Designing a minibinder against ComEA

The target is competence protein ComEA from Pseudidiomarina, possibly just one domain of it.

Target sequence: MLRKTLIFASMLSPLVLLQPATAEPMPLWEPGMQQVVQVNLNTASAEQLAMNLTGVGLKRAEAIIDLRTKLGSFSDLNQLLQIKGIGPRVLELNKERITF

The starting binder is a helical miniprotein of 93 residues: SEEEDEEEERIYGDITPEDFVFFARVFARLQGVDLTGLIEEMRRLAERLFKSRRGRRAFNRQFELLKLAIRSGYPNARAVLEQLREEMLRALQ

The two are predicted to dock like this:
């Protein structure tokens, strides 16, 4: 009983090599983190659109919401081309992320 | 190159330092940490980067990496933001 307690405390002392940080930067990106996260154009908030669509900031995301309101709903990706700043390249980058 | 700059503008033309700050605050809030000082510093760096095409490209990269980190559930928002700050500082040199 006492021996187990002391051993555990002693082992924590070497672990208190409290290198508060390895100086090495954390990797921000790994292959598994590239998984496609889909976003529904007809239900997503502006924040969800901006979070999940490459090249879409909050301003373009709000424009998408406004267009959604005018159309009633989206049925085709090419409808996004009506939005200033959303061109074929933005659609191509995001086409696998977009659902209806 | 000129072609690369035009493509970058077509993709990222409406993204601003305020967008970055918004998502950085979301990241800190999701993890229950107060990173207000760091985020305000990064706002100022982002605004400096935004003054040139080269700086905007660096900013756009850091913005997409921030979003990727949030979507991927990276466990340490401070470490992520500090790494992004380091890249912004490097890009300003």
């Amino acid at each position: 009983m006492l021996r187990k307690t002391l051993i555990f405390a002693s082992m924590l002392s070497p672990l208190v090599l409290l290198q508060p940080a390895t100086a090495e930067p954390m990797p921000l990106w790994e292959p598994g983190m590239q998984q496609v996260v889909q976003v529904n154009l007809n239900t997503a908030s502006a924040e969800q659109l901006a979070m999940n669509l490459t090249g879409v900031g909050l301003k373009r995301a709000e424009a998408i919401i406004d267009l959604r309101t005018k159309l009633g709903s989206f049925s085709d990706l090419n409808q996004l081309l009506q939005i200033k700043g959303i061109g074929p390249r933005v659609l191509e980058l995001n086409k696998e992320r977009i659902t209806f | 190159s000129e072609e690369e700059d035009e493509e970058e503008e077509r993709i990222y033309g409406d993204i601003t330092p305020e967008d970055f700050v918004f998502f950085a605050r979301v990241f800190a809030r999701l993890q229950g940490v107060d990173l207000t000082g760091l985020i305000e510093e990064m706002r100022r760096l982002a605004e400096r980067l935004f003054k040139s095409r080269r700086g905007r490209r660096a900013f756009n990269r850091q913005f997409e990496l921030l979003k990727l980190a949030i979507r991927s559930g990276y466990p340490n928002a401070r470490a992520v933001l500090e790494q992004l700050r380091e890249e912004m500082l490097r890009a300003l040199q």

The site on the target includes nonpolar Leu28, Trp29 and Met51, a loop from Leu53 to Gly57, and positively charged Arg60 and Arg89. All structures and binding outcomes here come from computation, not measurement. Each variant makes replacements in the best binder so far, the incumbent, and is compared with it. Residues belong to the binder unless marked as the target's.

1. Problem: What happens with serine in place of Ile11, leucine in place of Glu64 and histidine in place of Gln83? Solution: The variant scores far below the incumbent. Originally, Ile11 in helix 1 rests against target Arg89 and Leu93, Glu64 against target Thr54, and Gln83 against target Leu28. The variant cannot be placed reliably, so its contacts offer no explanation.

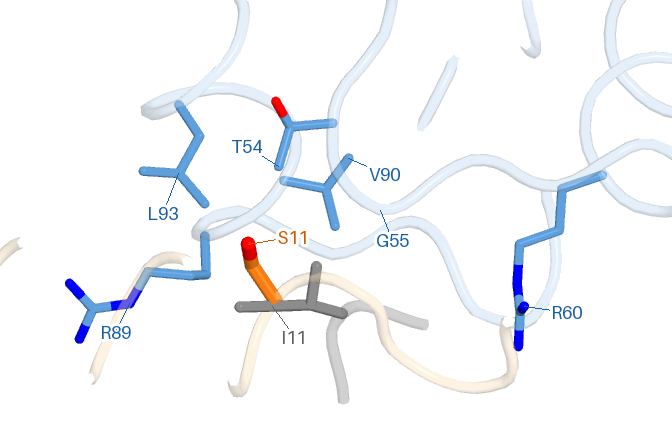
Serine in place of Ile11 near target Arg60, Arg89 and Leu93, with the old side chain gray, the new one orange and target residues blue. These views use one predicted model apiece and draw its polar contacts as dashes; the discussion ignores those that don't recur across predictions.

2. Problem: How about tryptophan in place of Glu7 and glycine in place of Asp19? Solution: The calculation strongly disfavors the pair. Glu7 in helix 1 forms a salt bridge with target Arg89, and Asp19 in helix 2 hydrogen-bonds to the backbone of target Leu58. No dependable pose emerges, though lost charge and glycine's tendency to loosen helices are plausible costs.

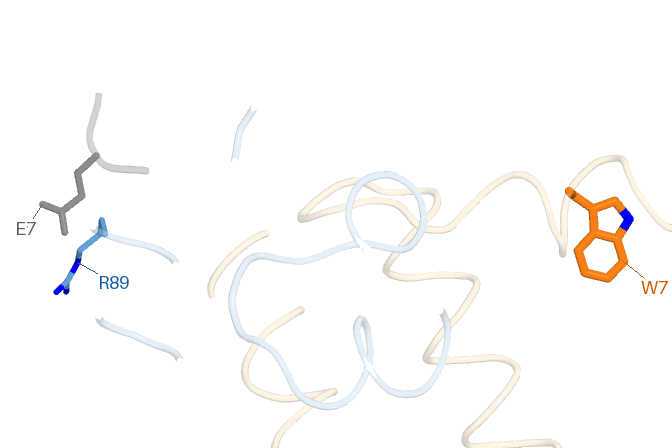
Tryptophan in place of Glu7, overlaid on the earlier pose beside target Arg89.

3. Problem: What follows from tryptophan in place of Gly13, serine in place of Glu64 and phenylalanine in place of Tyr74? Solution: This variant scores below the incumbent. Loop residues Gly13 and Tyr74 originally graze target Arg60 and lean on target Leu28, respectively, while Glu64 meets target Thr54. The new arrangement is too uncertain to reveal a cause.

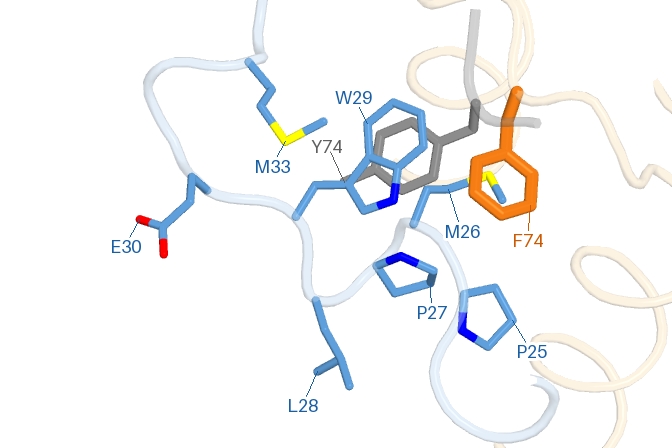
Phenylalanine in place of Tyr74, with target Pro27, Leu28 and Trp29.

4. Problem: What about glutamate in place of Arg10, histidine in place of Phe22 and serine in place of Glu87? Solution: The calculation favors this variant, which becomes the incumbent. As the binder shifts, Glu10 settles against target Arg89, where an acid probably suits better than another arginine. His22 keeps phenylalanine's contact with target Leu58 and adds a hydrogen bond to target Glu47. Position 87 in helix 5, previously unengaged, hydrogen-bonds to target Glu24. Any of the three may contribute.

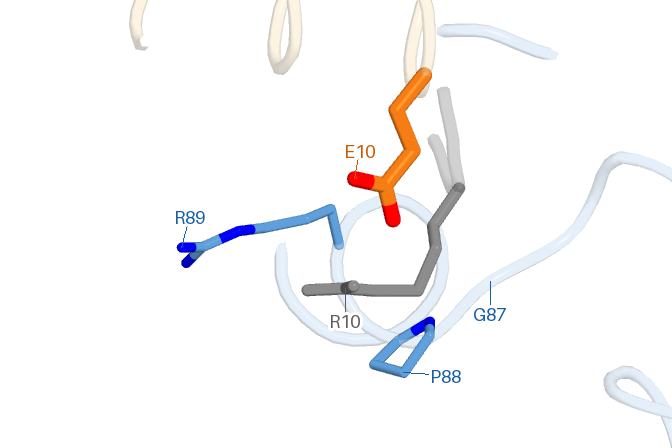
Glutamate in place of Arg10, with target Gly87, Pro88 and Arg89.

5. Problem: How does the binder fare with threonine in place of Ile15, isoleucine in place of Arg71 and methionine in place of Val80? Solution: It scores far below the incumbent. The pose moves, and loop position 15 leaves target Gly55 and Val56. Ile71 still touches target Met51 but cannot supply arginine's hydrogen bond to its backbone, while position 80 trades target Trp29 for Leu28.

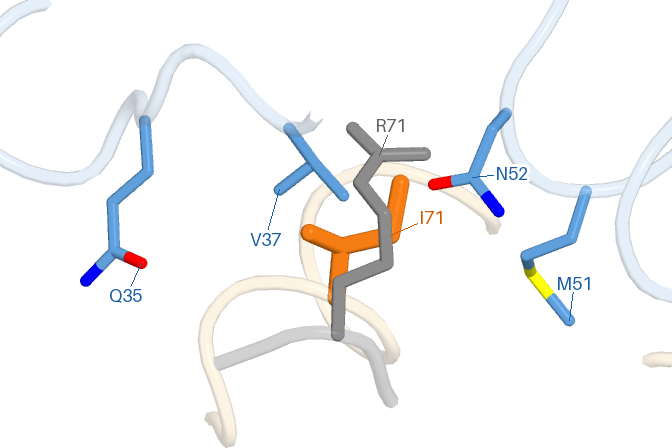
Isoleucine in place of Arg71, with target Val37, Met51 and Asn52.

6. Problem: What comes of asparagine in place of Phe23 and phenylalanine in place of Leu65? Solution: The pair is disfavored by the calculation. Phe23 in helix 2 covers target Glu47, Ala50 and Met51, whereas the small, polar asparagine only brushes the methionine. In the shifted pose, position 65 in helix 4 leaves target Pro27 and Trp29 for Leu15 and Leu18. The binder's Leu68 and Ala69 also lose that tryptophan.

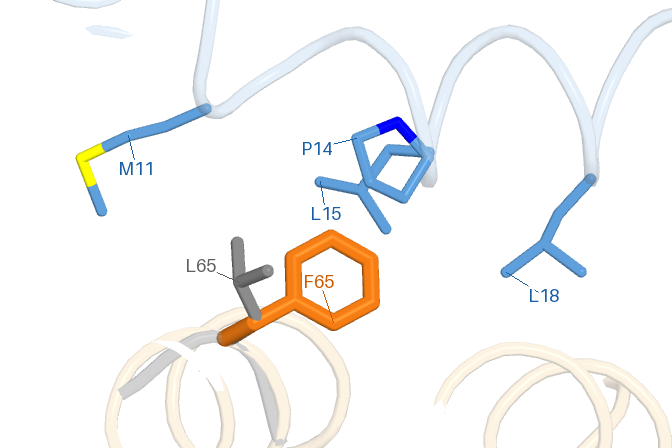
Phenylalanine in place of Leu65 near target Leu15 and Leu18, with the old binder overlaid on the new pose.

7. Problem: And glutamate in place of Ile11, with alanine in place of Leu68? Solution: The result scores below the incumbent. Ile11 lies against target Arg89 and Leu93 and bonds through its backbone to target Arg60, while Leu68 meets target Trp29 and Pro31. Neither replacement holds a lasting contact, suggesting that nonpolar bulk matters at one or both positions.

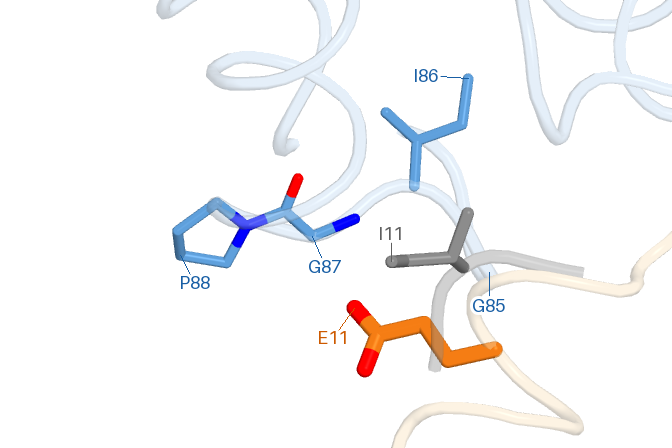
Glutamate in place of Ile11 near target Gly85 to Pro88, with the old binder overlaid on the new pose.

8. Problem: What is the effect of aspartate in place of Glu10, aspartate in place of Tyr12 and glutamine in place of Arg71? Solution: The calculation heavily disfavors them. Asp10 lets go of target Arg89, and position 12 leaves target Thr54 and Gly55 to hydrogen-bond with the backbone of target Gly87, Arg89 and Val90. Gln71 preserves the bond to target Met51. The binder moves and loses backbone bonds from Ile11 and Leu65, which the new bonds apparently do not repay.

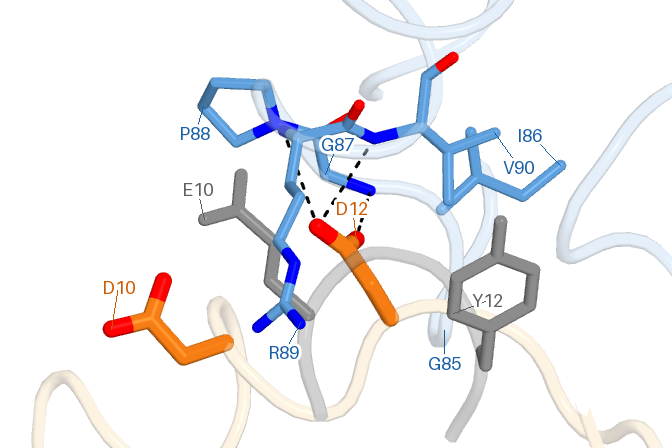
Aspartates in place of Tyr12 and Glu10 near target Gly87, Arg89 and Val90, with the old binder overlaid on the new pose.

9. Problem: What about glutamate in place of both Tyr12 and Asp14? Solution: This variant scores below the incumbent. Glu12 abandons target Thr54 and Gly55 for a salt bridge with target Arg89, which Glu7 and Glu10 no longer lie against. The longer acid at loop position 14 loses the bond to target Arg60's backbone, so reach may matter as much as charge.

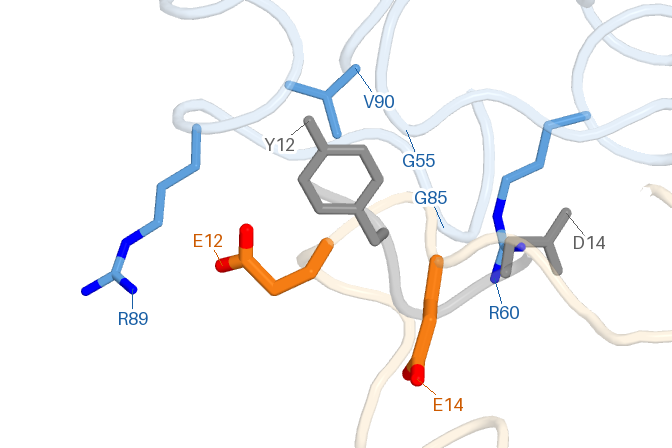
Glutamates in place of Tyr12 and Asp14 near target Gly55, Arg60 and Arg89, with the old binder overlaid on the new pose.

10. Problem: How do aspartate in place of Glu7 and asparagine in place of Glu64 fare? Solution: They are disfavored by the calculation. Asp7 retains the salt bridge to target Arg89, but Asn64 loses target Thr54. The binder repositions, perhaps to accommodate the shorter acid, breaking Ile11's bond to target Arg60 and drawing Tyr12 off the target loop.

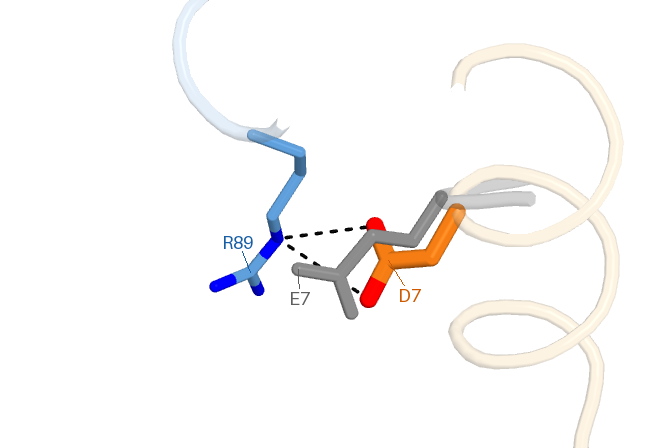
Aspartate in place of Glu7, with target Arg89.

11. Problem: What happens with arginine in place of Leu30, glutamine in place of Met42 and methionine in place of Phe50? Solution: The variant scores above the incumbent and succeeds it. Position 30 in helix 2 gains only a glancing contact with target Glu47, and the two helix 3 positions remain unengaged. Charge attraction might help, but the contacts do not explain the gain.

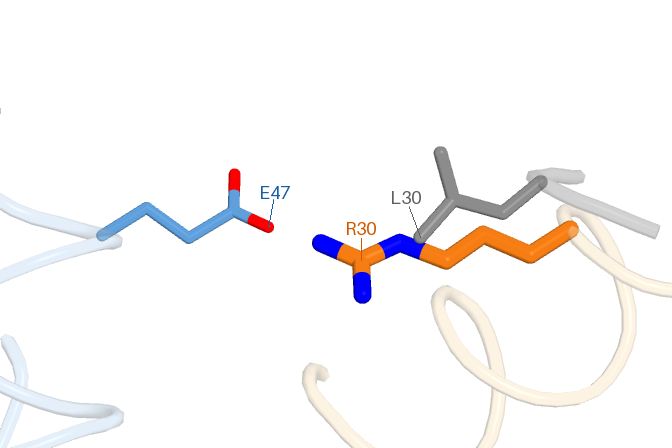
Arginine in place of Leu30, with target Glu47.

12. Problem: What follows from arginine in place of Glu10, valine in place of His22 and aspartate in place of Asn76? Solution: The calculation disfavors this set. Arg10 loses glutamate's packing and hydrogen bond with target Arg89, consistent with repulsion between like charges. Val22 still touches target Leu58, and loop position 76 has no stable partner either way.

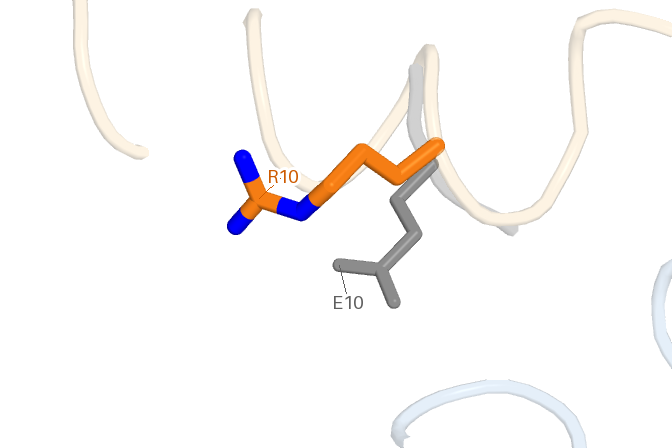
Arginine in place of Glu10, with the old binder overlaid on the new pose and no target residue near enough to draw.

13. Problem: How about asparagine in place of Tyr12, glutamate in place of Asp14 and histidine in place of Val26? Solution: Together they score below the incumbent. In an altered pose, Asn12 loses target Thr54 and Gly55, and His26 loses a faint contact with target Glu47. Glu14 forfeits aspartate's hydrogen bond and salt bridge with target Arg60, again suggesting that the shorter acid fits better.

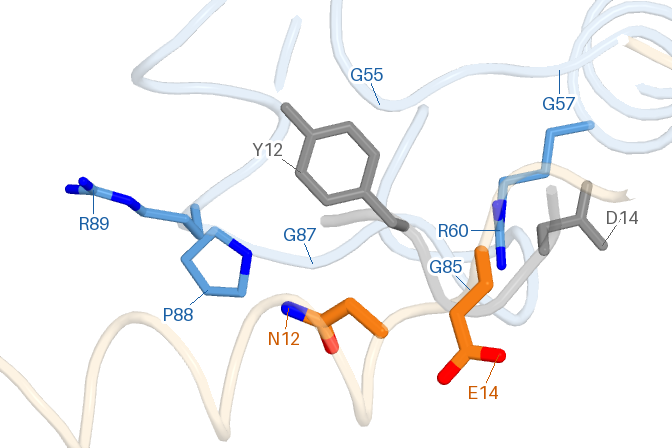
Glutamate in place of Asp14 and asparagine in place of Tyr12, with target Gly55, Arg60 and Arg89.

14. Problem: What comes of isoleucine in place of Asp19 and asparagine in place of Gln31? Solution: This helix 2 pair is favored by the calculation and carried forward. Position 19 exchanges a hydrogen bond to target Leu58's backbone for nonpolar contact with that residue, plausibly avoiding the cost of stripping water from a charge. Position 31 stays unengaged. Some packing is lost elsewhere, but Glu10 and Asp14 gain bonds to the target backbone at Gly87 and Gly57, respectively.

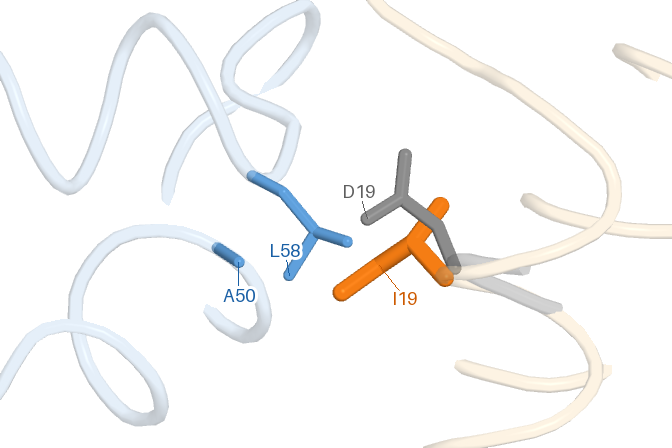
Isoleucine in place of Asp19 near target Ala50 and Leu58, with the old binder overlaid on the new pose.

15. Problem: And arginine in place of Glu9, with valine in place of Phe23? Solution: The variant scores far below the incumbent. Val23 reaches target Met51 but not Glu47 or Ala50, probably because it lacks the ring's breadth. Position 9, which only skimmed target Arg60, now bonds to it through the binder backbone, while Ile11 loses that interaction.

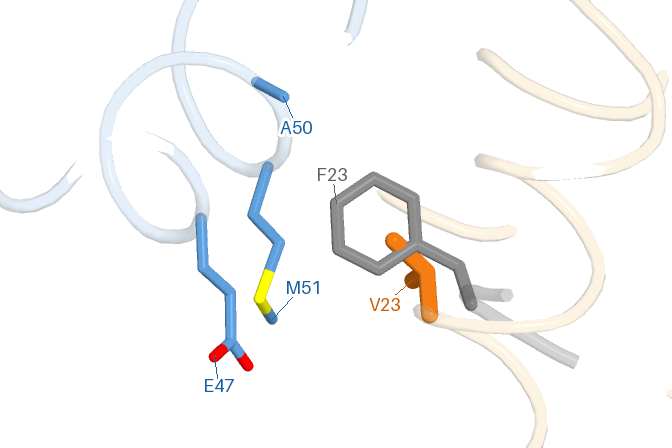
Valine in place of Phe23, with target Glu47, Ala50 and Met51.

16. Problem: What is the effect of glutamine in place of Glu7, alanine in place of Glu8 and tyrosine in place of Arg30? Solution: The calculation disfavors them by a wide margin. Position 7 releases target Arg89, and positions 8 and 30 lose light contacts with target Leu18 and Glu47. The pose changes too, breaking Arg61's salt bridge to target Glu24. The removed charges may help orient the binder.

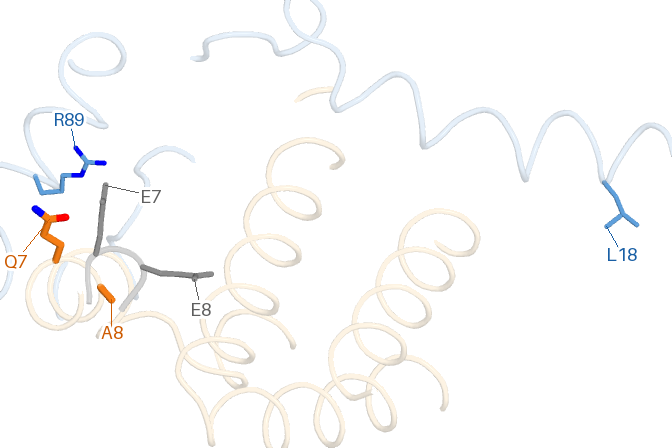
Glutamine in place of Glu7 and alanine in place of Glu8, with target Leu18 and Arg89.

17. Problem: What happens with aspartate in place of Glu10, phenylalanine in place of Tyr12 and glutamate in place of Arg61? Solution: This set scores far below the incumbent. In a shifted pose, Asp10 keeps its backbone bond to target Arg60 but loses target Gly87 and Arg89. Phe12 retains target Thr54 but not Leu18. Glu61 in helix 4 gives up target Leu18, Pro20 and the salt bridge with target Glu24, which may now repel it.

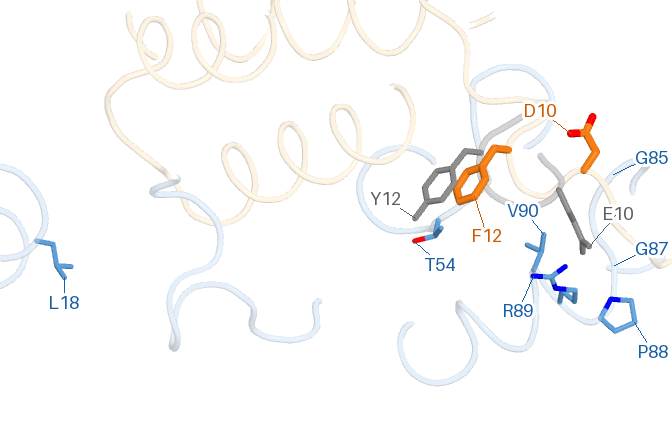
Aspartate in place of Glu10 and phenylalanine in place of Tyr12, with target Leu18, Thr54 and Arg89.

The best design is variant 14, which accumulates the replacements of variants 4, 11 and 14 and scores far above the start in predicted binding.

Final sequence: SEEEDEEEEEIYGDITPEIFVHFARVFARRNGVDLTGLIEEQRRLAERLMKSRRGRRAFNRQFELLKLAIRSGYPNARAVLEQLRESMLRALQ

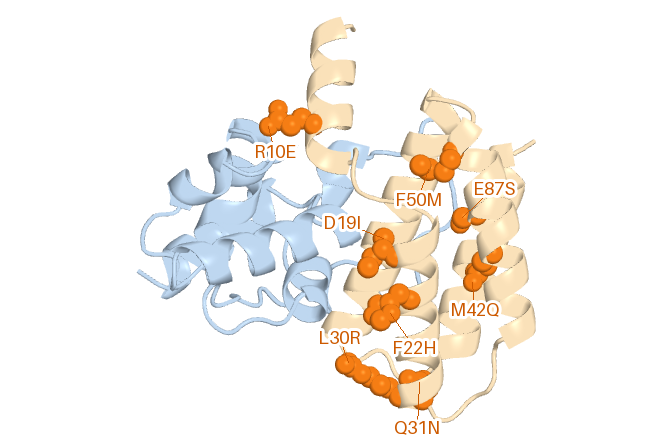
The final complex, with the target pale blue, the binder pale orange and side chains that differ from the start as orange spheres.

Because the replacements come in groups, preferences at single positions remain inferences. Near target Arg60 and Arg89, the predictions favor acids of particular lengths: glutamate at binder positions 7 and 10, and aspartate at 14. Between them they favor nonpolar Ile11, whose backbone bond to target Arg60 disappears in many disfavored variants, and Tyr12 against target Thr54.

In helix 2, they favor isoleucine at 19 against target Leu58, histidine at 22 beside target Glu47, and a broad ring at 23 over target Ala50 and Met51. In helix 4, they favor leucines at 65 and 68 on target Trp29, with Arg61 pairing with target Glu24 and Arg71 bonding to target Met51's backbone. They argue against shrinking the large nonpolar side chains, reversing the paired charges, or gaining new polar contacts at the cost of the established pose.